# Editing a minibinder against an EthD domain-containing protein

The target is an EthD domain-containing protein from an Actinomycetes bacterium.

Target sequence: MICFLSARRLKPGAFDDFRRAWEPERWPPEAIRAYHLSSPDDENLVVSFGLYEGGLADRERIRDGHGDDAGRLNRIADHVEETLLEGVFEVVEEVEPAGA

Starting binder: SKVEEEIEKVKQQFKELLEKVENADPDEGVFKYKRQAFKLVYKLNKLLKEAGDEEGLEILKYFMTDISYAINLEEAAETLKEFLKAIS

Backbone model:
């Protein structure tokens, strides 16, 4: 399981435009779930991440499974003030709460 | 022109970034250099749009996705080298 994660500061008031630009043409079969997190202290600080089946060696194929990912990142760029963190992460542990 | 001068300044900043990545302490990791790369990406993207440089925008578009998916210093350096060759 891998995670594509970006922490971004958006331009003021840009969340709706960012969200539309962020939407991929399709989801690859490896896609499990995605999230957008906002900070209650800074509404323009957004952490976005997606969880995917597969390993780090699959990351480019999985990226390409979204369609024109280069075009998508280029559209996202119009709404971003700063990228604080950008990466592909390996999920090294899933923790199930007691009683799951 | 002024826009073209600023573009050349940003290209030079990408060259300096590549040198930093090539000389980086492995303990620093790749993420701080990716953050620096994205600062330059947003600056260059704006300048290339102002200049109407569609070829430059296409090259930058592919760099953006490649640097996003780099997971270590070696991949970041390779991506920067290919970018600098393409946009020169």
């Amino acid at each position: 399981m891998i995670c594509f994660l970006s922490a971004r500061r958006l331009k003021p008031g840009a969340f709706d435009d960012f969200r539309r630009a962020w939407e991929p043409e399709r989801w690859p079969p490896e896609a499990i779930r995605a999230y957008h997190l906002s900070s209650p202290d800074d509404e323009n600080l957004v952490v976005s991440f997606g969880l995917y089946e597969g390993g780090l060696a699959d990351r480019e194929r999985i990226r390409d499974g979204h369609g024109d990912d280069a075009g998508r990142l280029n559209r996202i760029a119009d709404h971003v003030e700063e990228t604080l963190l950008e990466g592909v992460f390996e999920v090294v542990e899933e923790v199930e709460p007691a009683g799951a | 022109s002024k826009v073209e001068e600023e573009i050349e300044k940003v290209k030079q900043q990408f060259k300096e970034l590549l040198e930093k990545v090539e000389n980086a302490d492995p303990d620093e990791g790749v993420f701080k250099y990716k953050r620096q790369a994205f600062k330059l990406v947003y600056k260059l993207n704006k300048l290339l749009k102002e200049a109407g440089d569609e070829e430059g925008l296409e090259i930058l578009k592919y760099f953006m996705t490649d640097i996003s998916y780099a997971i270590n210093l070696e991949e970041a350096a390779e991506t920067l080298k290919e970018f600098l060759k393409a946009i020169s």

All structures and changes in binding described here come from computation, not from measurement.

## Step 1: Ile71 to Glu

Binder Ile71 lies in a loop and rests against the target's Arg59. After the edit to Glu, the binder is predicted to hold the target far more loosely than the baseline, the starting design. No reliable pose emerges, so any reason is tentative: nonpolar contact may matter more here than a charge complementary to arginine. Ile71 stays.

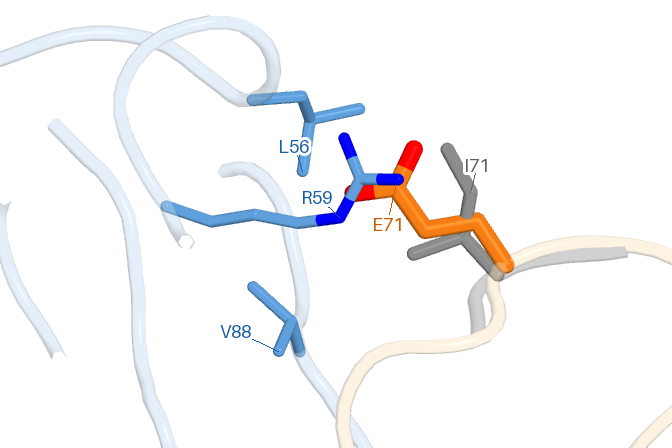
Ile71 to Glu, overlaid on the baseline pose near target Leu56, Arg59 and Val88, with the old side chain gray, the new one orange and target residues blue. Here and below, any dashes link polar atoms that lie close in one sampled model; only those that persist from model to model count as bonds in the text.

## Step 2: Lys39 to Phe

Lys39, on the binder's second helix, only grazes target Glu82. Carrying Phe, the modelled complex appears much less stable than the baseline. The binder cannot be placed with confidence, and the small original contact does not explain so large a loss. Lys39 stays.

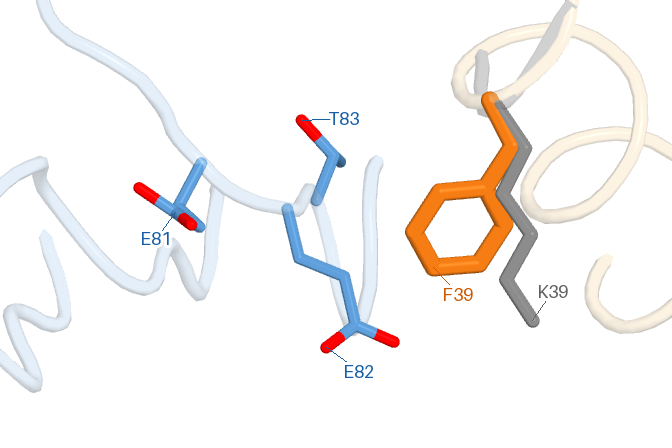
Lys39 to Phe, overlaid on the baseline pose near target Glu81, Glu82 and Thr83.

## Step 3: Glu75 to Asp

Glu75, on the binder's fourth helix, forms a salt bridge with target Arg59. Owing to the edit, the predicted complex weakens sharply. Asp keeps the bridge, but binder Tyr69 loses its packing on Arg59 and hydrogen-bonds to target Asp69, while binder Ile71 reaches target Val88. The shorter side chain may preserve its bridge at the cost of rearranging its neighbours. The edit is dropped.

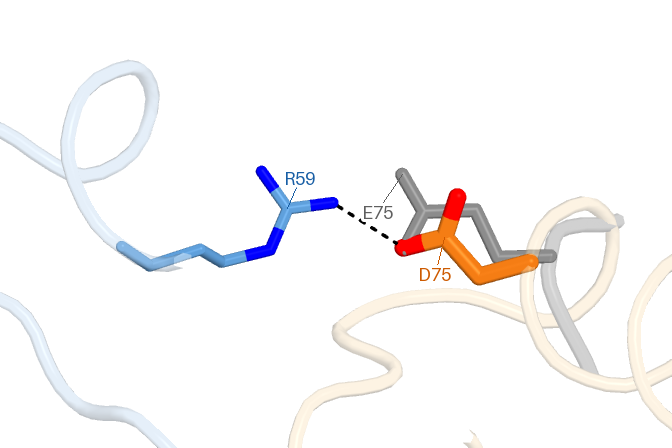
Glu75 to Asp beside target Arg59.

## Step 4: Thr65 to Ser

Thr65, on the binder's third helix, hydrogen-bonds to target Asp69 and touches Ala70. Introduced here, Ser gives an improved predicted affinity. It keeps the Ala70 contact but loses the hydrogen bond, so the contacts do not account for the gain. Perhaps a small, unbranched side chain fits more easily. Ser65 joins the baseline.

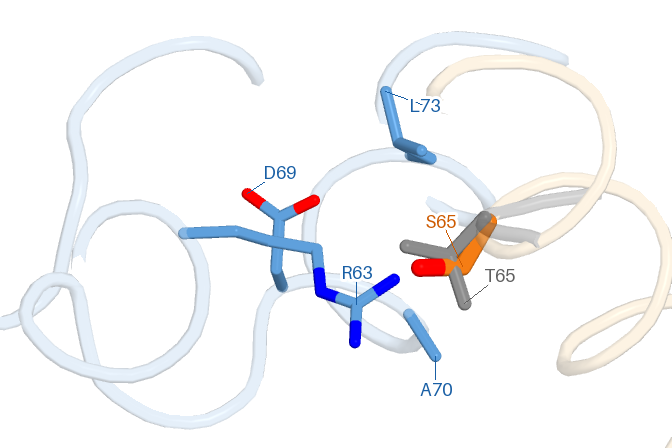
Thr65 to Ser among target Arg63, Asp69, Ala70 and Leu73.

## Step 5: Ser68 to Pro

Binder Ser68, also on the third helix, packs against target Glu86 and hydrogen-bonds to it. The computed verdict on binding with Pro is much worse. The packing survives, but the hydrogen bond goes. Binder Met64 leaves target Leu73 and Ala77, while Ser65 gains a backbone hydrogen bond to target Arg63. Proline lacks both a hydroxyl and a backbone NH, so it probably distorts the helix as well as losing the bond. Ser68 stays.

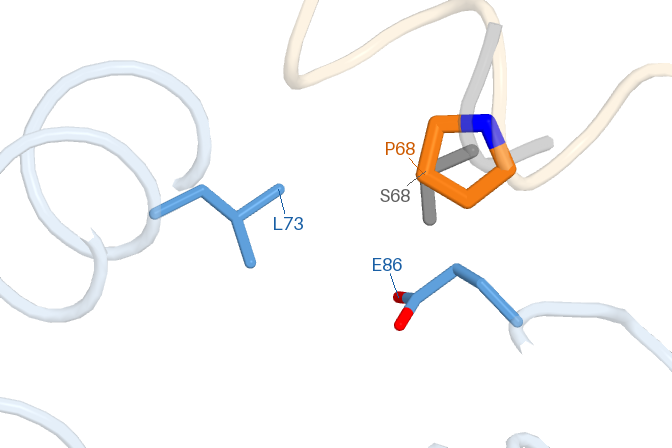
Ser68 to Pro near target Leu73 and Glu86.

## Step 6: Tyr69 to Ile

Binder Tyr69, on the third helix, packs against target Phe4, Arg59, Arg63 and Val88, with a backbone hydrogen bond to Arg59. Ile is predicted to be beneficial for binding. It keeps these contacts except Phe4 and adds target Glu60. Binder Ser65 now hydrogen-bonds to target Arg63 and Asp69, although Lys61 loses target Asn74 and Met64 loses Ala77. A compact nonpolar side chain may let this end of the helix settle better. Ile69 is carried forward.

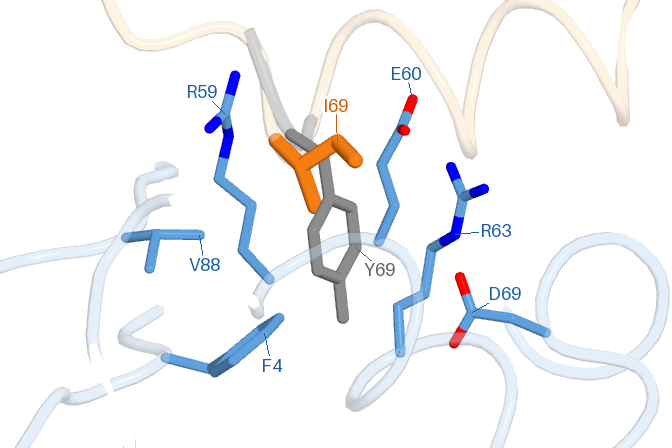
Tyr69 to Ile among target Phe4, Arg59, Glu60, Arg63, Asp69 and Val88.

## Step 7: Ile69 to Asp

Binder Ile69 lies against target Arg59, Glu60, Arg63 and Val88. After the edit to Asp, the binder is expected to grip far more loosely than the baseline. Asp forms a salt bridge with Arg63, but sits near the like charge of Glu60 and gives up most of the packing. Binder Asp66 loses its own bridge to Arg63, and Ser65 its hydrogen bonds, though Lys61 and Met64 recover their lost contacts. Despite its arginines, the site seems to prefer a nonpolar group. Ile69 stays.

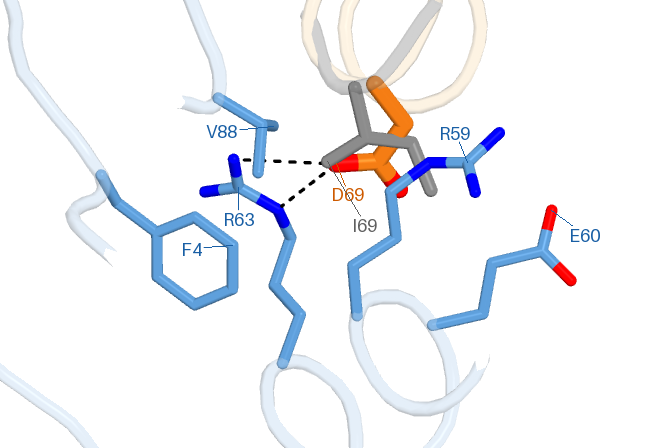
Ile69 to Asp among target Phe4, Arg59, Glu60, Arg63 and Val88.

## Step 8: Lys39 to Arg

In the current baseline, binder Lys39 makes no consistent contact with the target. Carrying Arg, the modelled complex appears about as stable as before. Arg merely brushes target Glu82. Given the result with Phe, this peripheral position may simply suit a flexible, positively charged residue. Lys39 is retained.

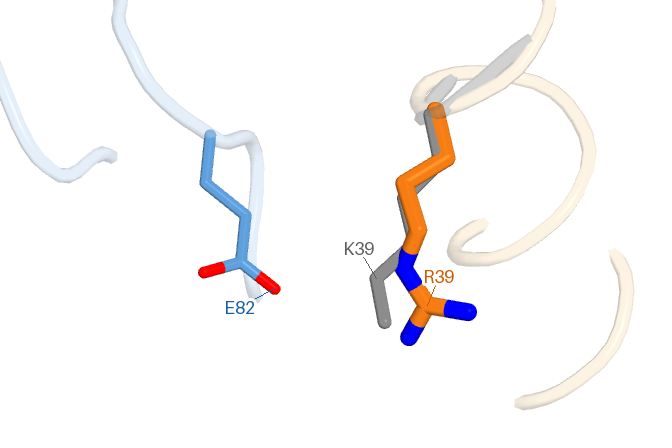
Lys39 to Arg near target Glu82.

## Step 9: Lys61 to Glu

Lys61, on the binder's third helix, touches target Ala70. With Glu, the predicted complex holds together much as before. Glu keeps that contact and both packs on and hydrogen-bonds to target Asn74, which also gains a hydrogen bond from binder Asn45. Such bonds may merely replace those made with water, and the sign of the charge seems unimportant. The edit is not kept.

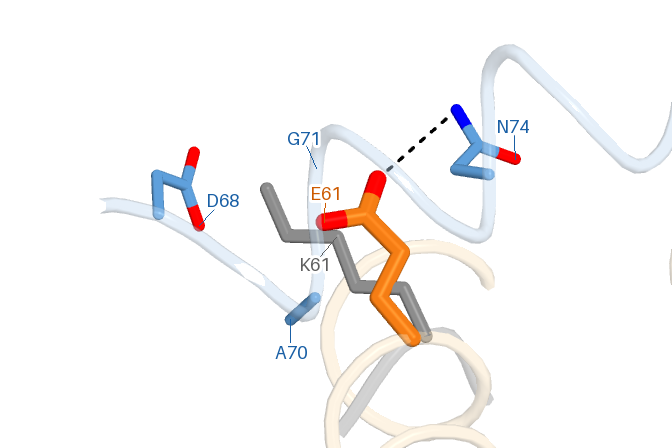
Lys61 to Glu near target Asp68, Ala70, Gly71 and Asn74.

## Step 10: Tyr42 to Lys

Tyr42, on the binder's second helix, covers target Ala77, Val80, Glu82 and Thr83 and hydrogen-bonds to Thr83. Introducing Lys compromises the predicted affinity. Lys hydrogen-bonds to the backbone of target Val80 and touches Glu81, but the ring's contacts are gone. A slender chain probably cannot replace that broad surface. Tyr42 stays.

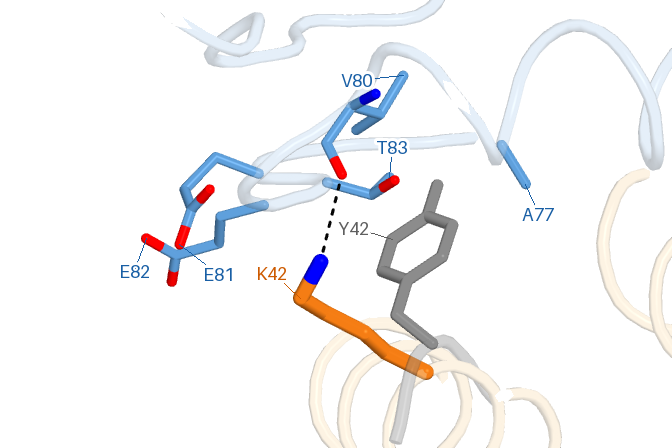
Tyr42 to Lys among target Ala77, Val80, Glu81, Glu82 and Thr83.

## Step 11: Met64 to Trp

Met64, on the binder's third helix, rests on target Leu73. The computed verdict on binding with Trp is far worse. Trp touches both Leu73 and Ala77, so lost contact is not the explanation. Its rigid rings may be too bulky for a space to which methionine can adapt. Met64 stays.

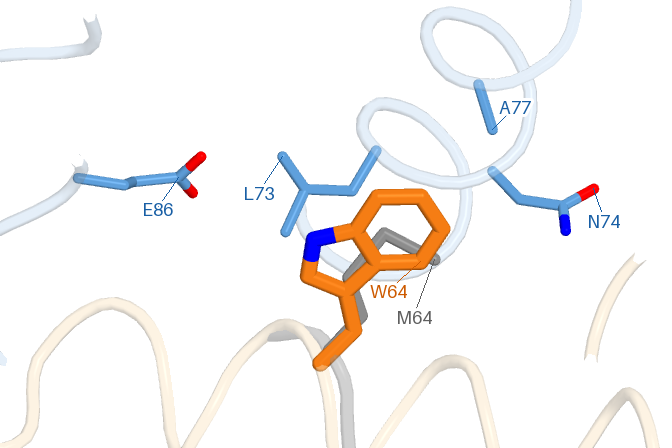
Met64 to Trp near target Leu73, Asn74, Ala77 and Glu86.

## Step 12: Lys61 to Gly

Binder Lys61 still rests against target Ala70. Gly is predicted to benefit binding. It makes only faint contact with target Ala70 and Asn74, but its neighbours adjust: the backbone of binder Leu57 hydrogen-bonds to Asn74, Met64 regains target Ala77, and Ser65 shifts its packing from Ala70 to target Asp69. Since reversing the charge changes little, the gain plausibly comes from removing bulk so that the helices can approach. Gly61 enters the baseline.

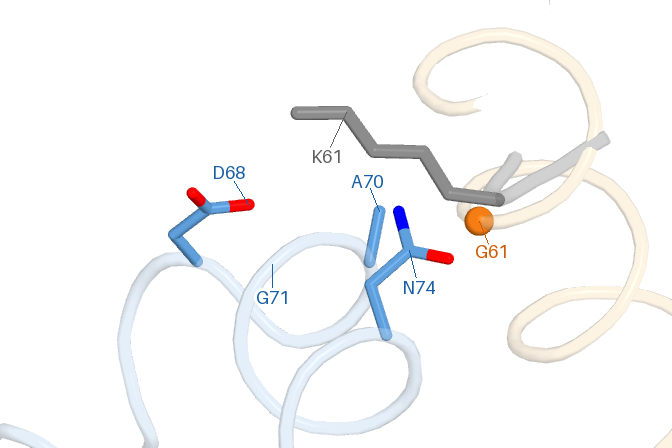
Lys61 to Gly near target Asp68, Ala70, Gly71 and Asn74.

## Step 13: Ser65 to Arg

Binder Ser65 now hydrogen-bonds to target Arg63 and Asp69 and packs on the latter. After the edit to Arg, the binder is predicted to hold on more loosely than the baseline. Arg forms salt bridges with target Glu60 and Asp64, and binder Ser68 gains a hydrogen bond to Arg63. However, Ser65's hydrogen bonds vanish, binder Asp66 loses its bridge to Arg63, and Ile69 no longer packs on target Arg59. As with Thr, extra bulk seems unwelcome. Ser65 stays.

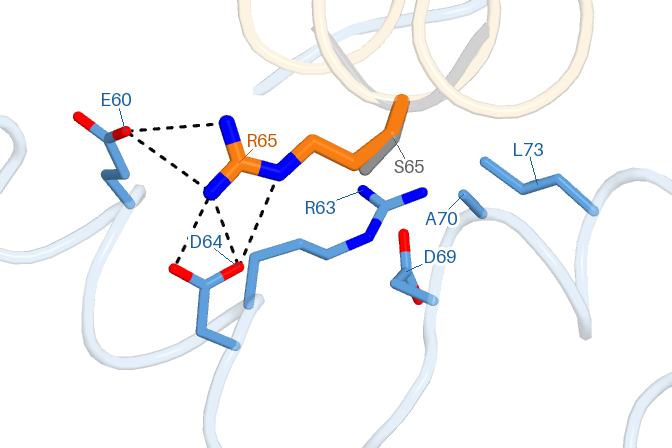
Ser65 to Arg among target Glu60, Arg63, Asp64, Asp69, Ala70 and Leu73.

## Step 14: Glu75 to Gln

Binder Glu75 pairs with target Arg59 through a salt bridge. Carrying Gln, the modelled complex appears about as stable as the baseline. A hydrogen bond to Arg59 replaces the bridge. Gln keeps the length and Asp the charge, so together they suggest that reach matters more here. Glu75 is retained.

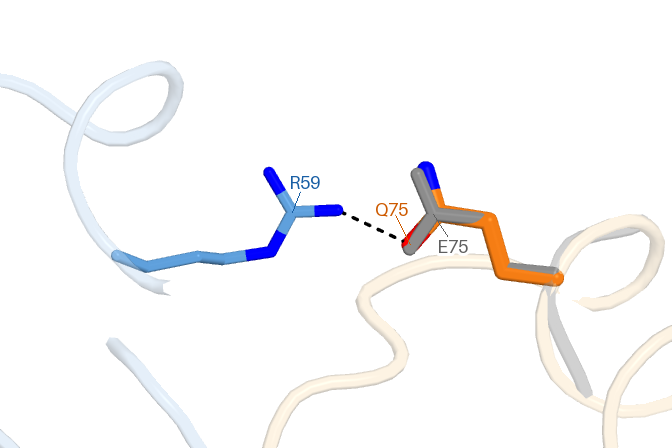
Glu75 to Gln beside target Arg59.

## Step 15: Ser68 to Pro

In this baseline, which now includes Ile69 and Gly61, binder Ser68 still packs on and hydrogen-bonds to target Glu86. Owing to Pro, the predicted complex weakens, though by less than in step 5. The bond to Glu86 again disappears, and binder Ser65 loses a hydrogen bond to target Arg63 while touching Ala70. The missing hydroxyl and helix strain remain the likely causes. Ser68 stays.

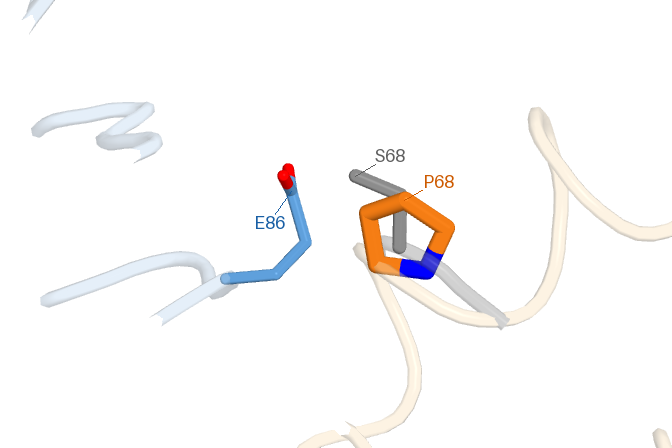
Ser68 to Pro beside target Glu86.

## Step 16: Phe31 to Tyr

Phe31, on the binder's second helix, lies against target Leu85 and Phe89. Introduced here, Tyr leaves the predicted affinity essentially conserved. It packs on the same strand residues, and its hydroxyl finds no target partner, so the ring presumably does the work. Phe31 is retained.

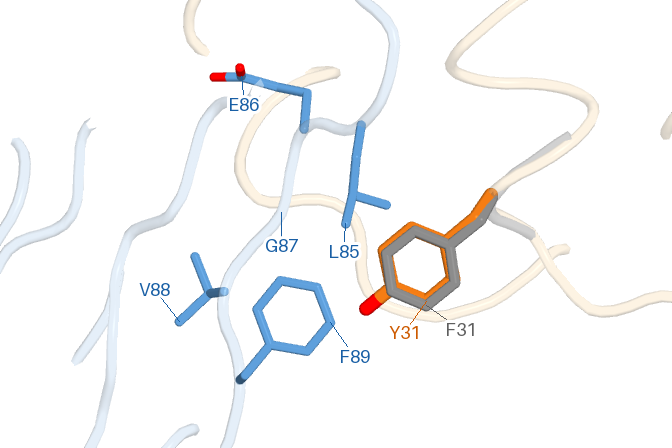
Phe31 to Tyr along target Leu85, Glu86, Gly87, Val88 and Phe89.

## Step 17: Leu57 to Asn

Leu57, on the binder's third helix, hydrogen-bonds to target Asn74 through its backbone. The computed verdict on binding with Asn is steady. The same bond persists, which probably explains why the side chain makes little difference. Leu57 is retained.

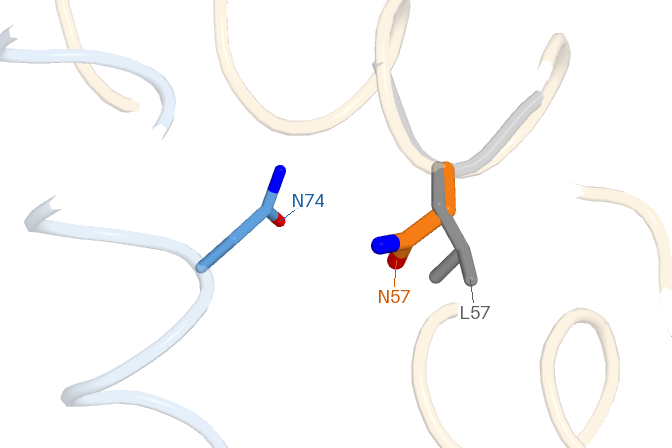
Leu57 to Asn beside target Asn74.

## Step 18: Asp66 to Glu

Asp66, on the binder's third helix, forms a salt bridge with target Arg63. Glu is predicted to be neutral for binding. It keeps the bridge and comes near the like charge of target Glu60, apparently at little net cost. Asp66 is retained.

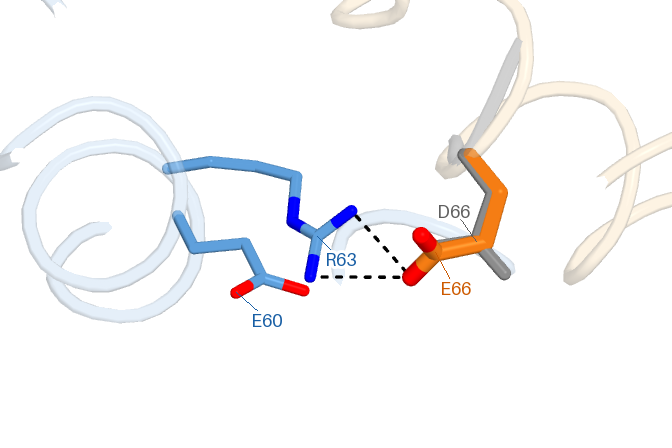
Asp66 to Glu near target Glu60 and Arg63.

## The final design and what the target wants

The best design is the baseline from step 12, carrying Thr65 to Ser, Tyr69 to Ile and Lys61 to Gly. It is predicted to bind far better than the starting design, with a confidently modelled interface.

Final binder: SKVEEEIEKVKQQFKELLEKVENADPDEGVFKYKRQAFKLVYKLNKLLKEAGDEEGLEILGYFMSDISIAINLEEAAETLKEFLKAIS

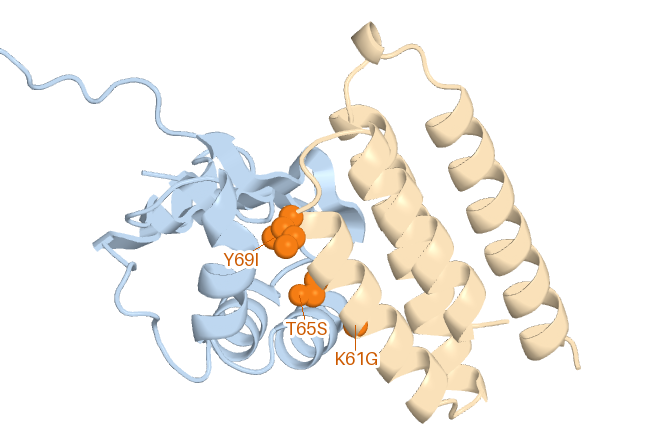
The whole final complex, with the target pale blue, the binder pale orange and the side chains that differ from the start as orange spheres.

Along the target's strand residues, the predictions favor aromatic rings on the binder's second helix: Phe or Tyr at 31 against Leu85 and Phe89, and Tyr at 42 over Ala77, Val80, Glu82 and Thr83. Binder Lys34, Arg35, Phe38 and Lys49 also contact the stretch from target Asp78 to Glu86, though no edit tests them.

On the binder's third helix, the predictions favor modest size: Gly at 61, flexible Met at 64, and Ser at 65 and 68 for hydrogen bonds to target Arg63, Asp69 and Glu86. Binder position 69 does best with a compact nonpolar residue, which in the final model touches target Phe4, Arg59, Glu60, Arg63 and Val88. Target Arg63 pairs with either Asp or Glu at binder position 66, while Arg59 is well served by Ile at 71 and Glu or Gln at 75.

The predictions disfavor acids at binder positions 69 and 71, Asp at 75, Pro at 68, Phe at 39, Lys at 42 and bulky residues at 64 and 65. Across these models, a new salt bridge does not repay the loss of a close fit.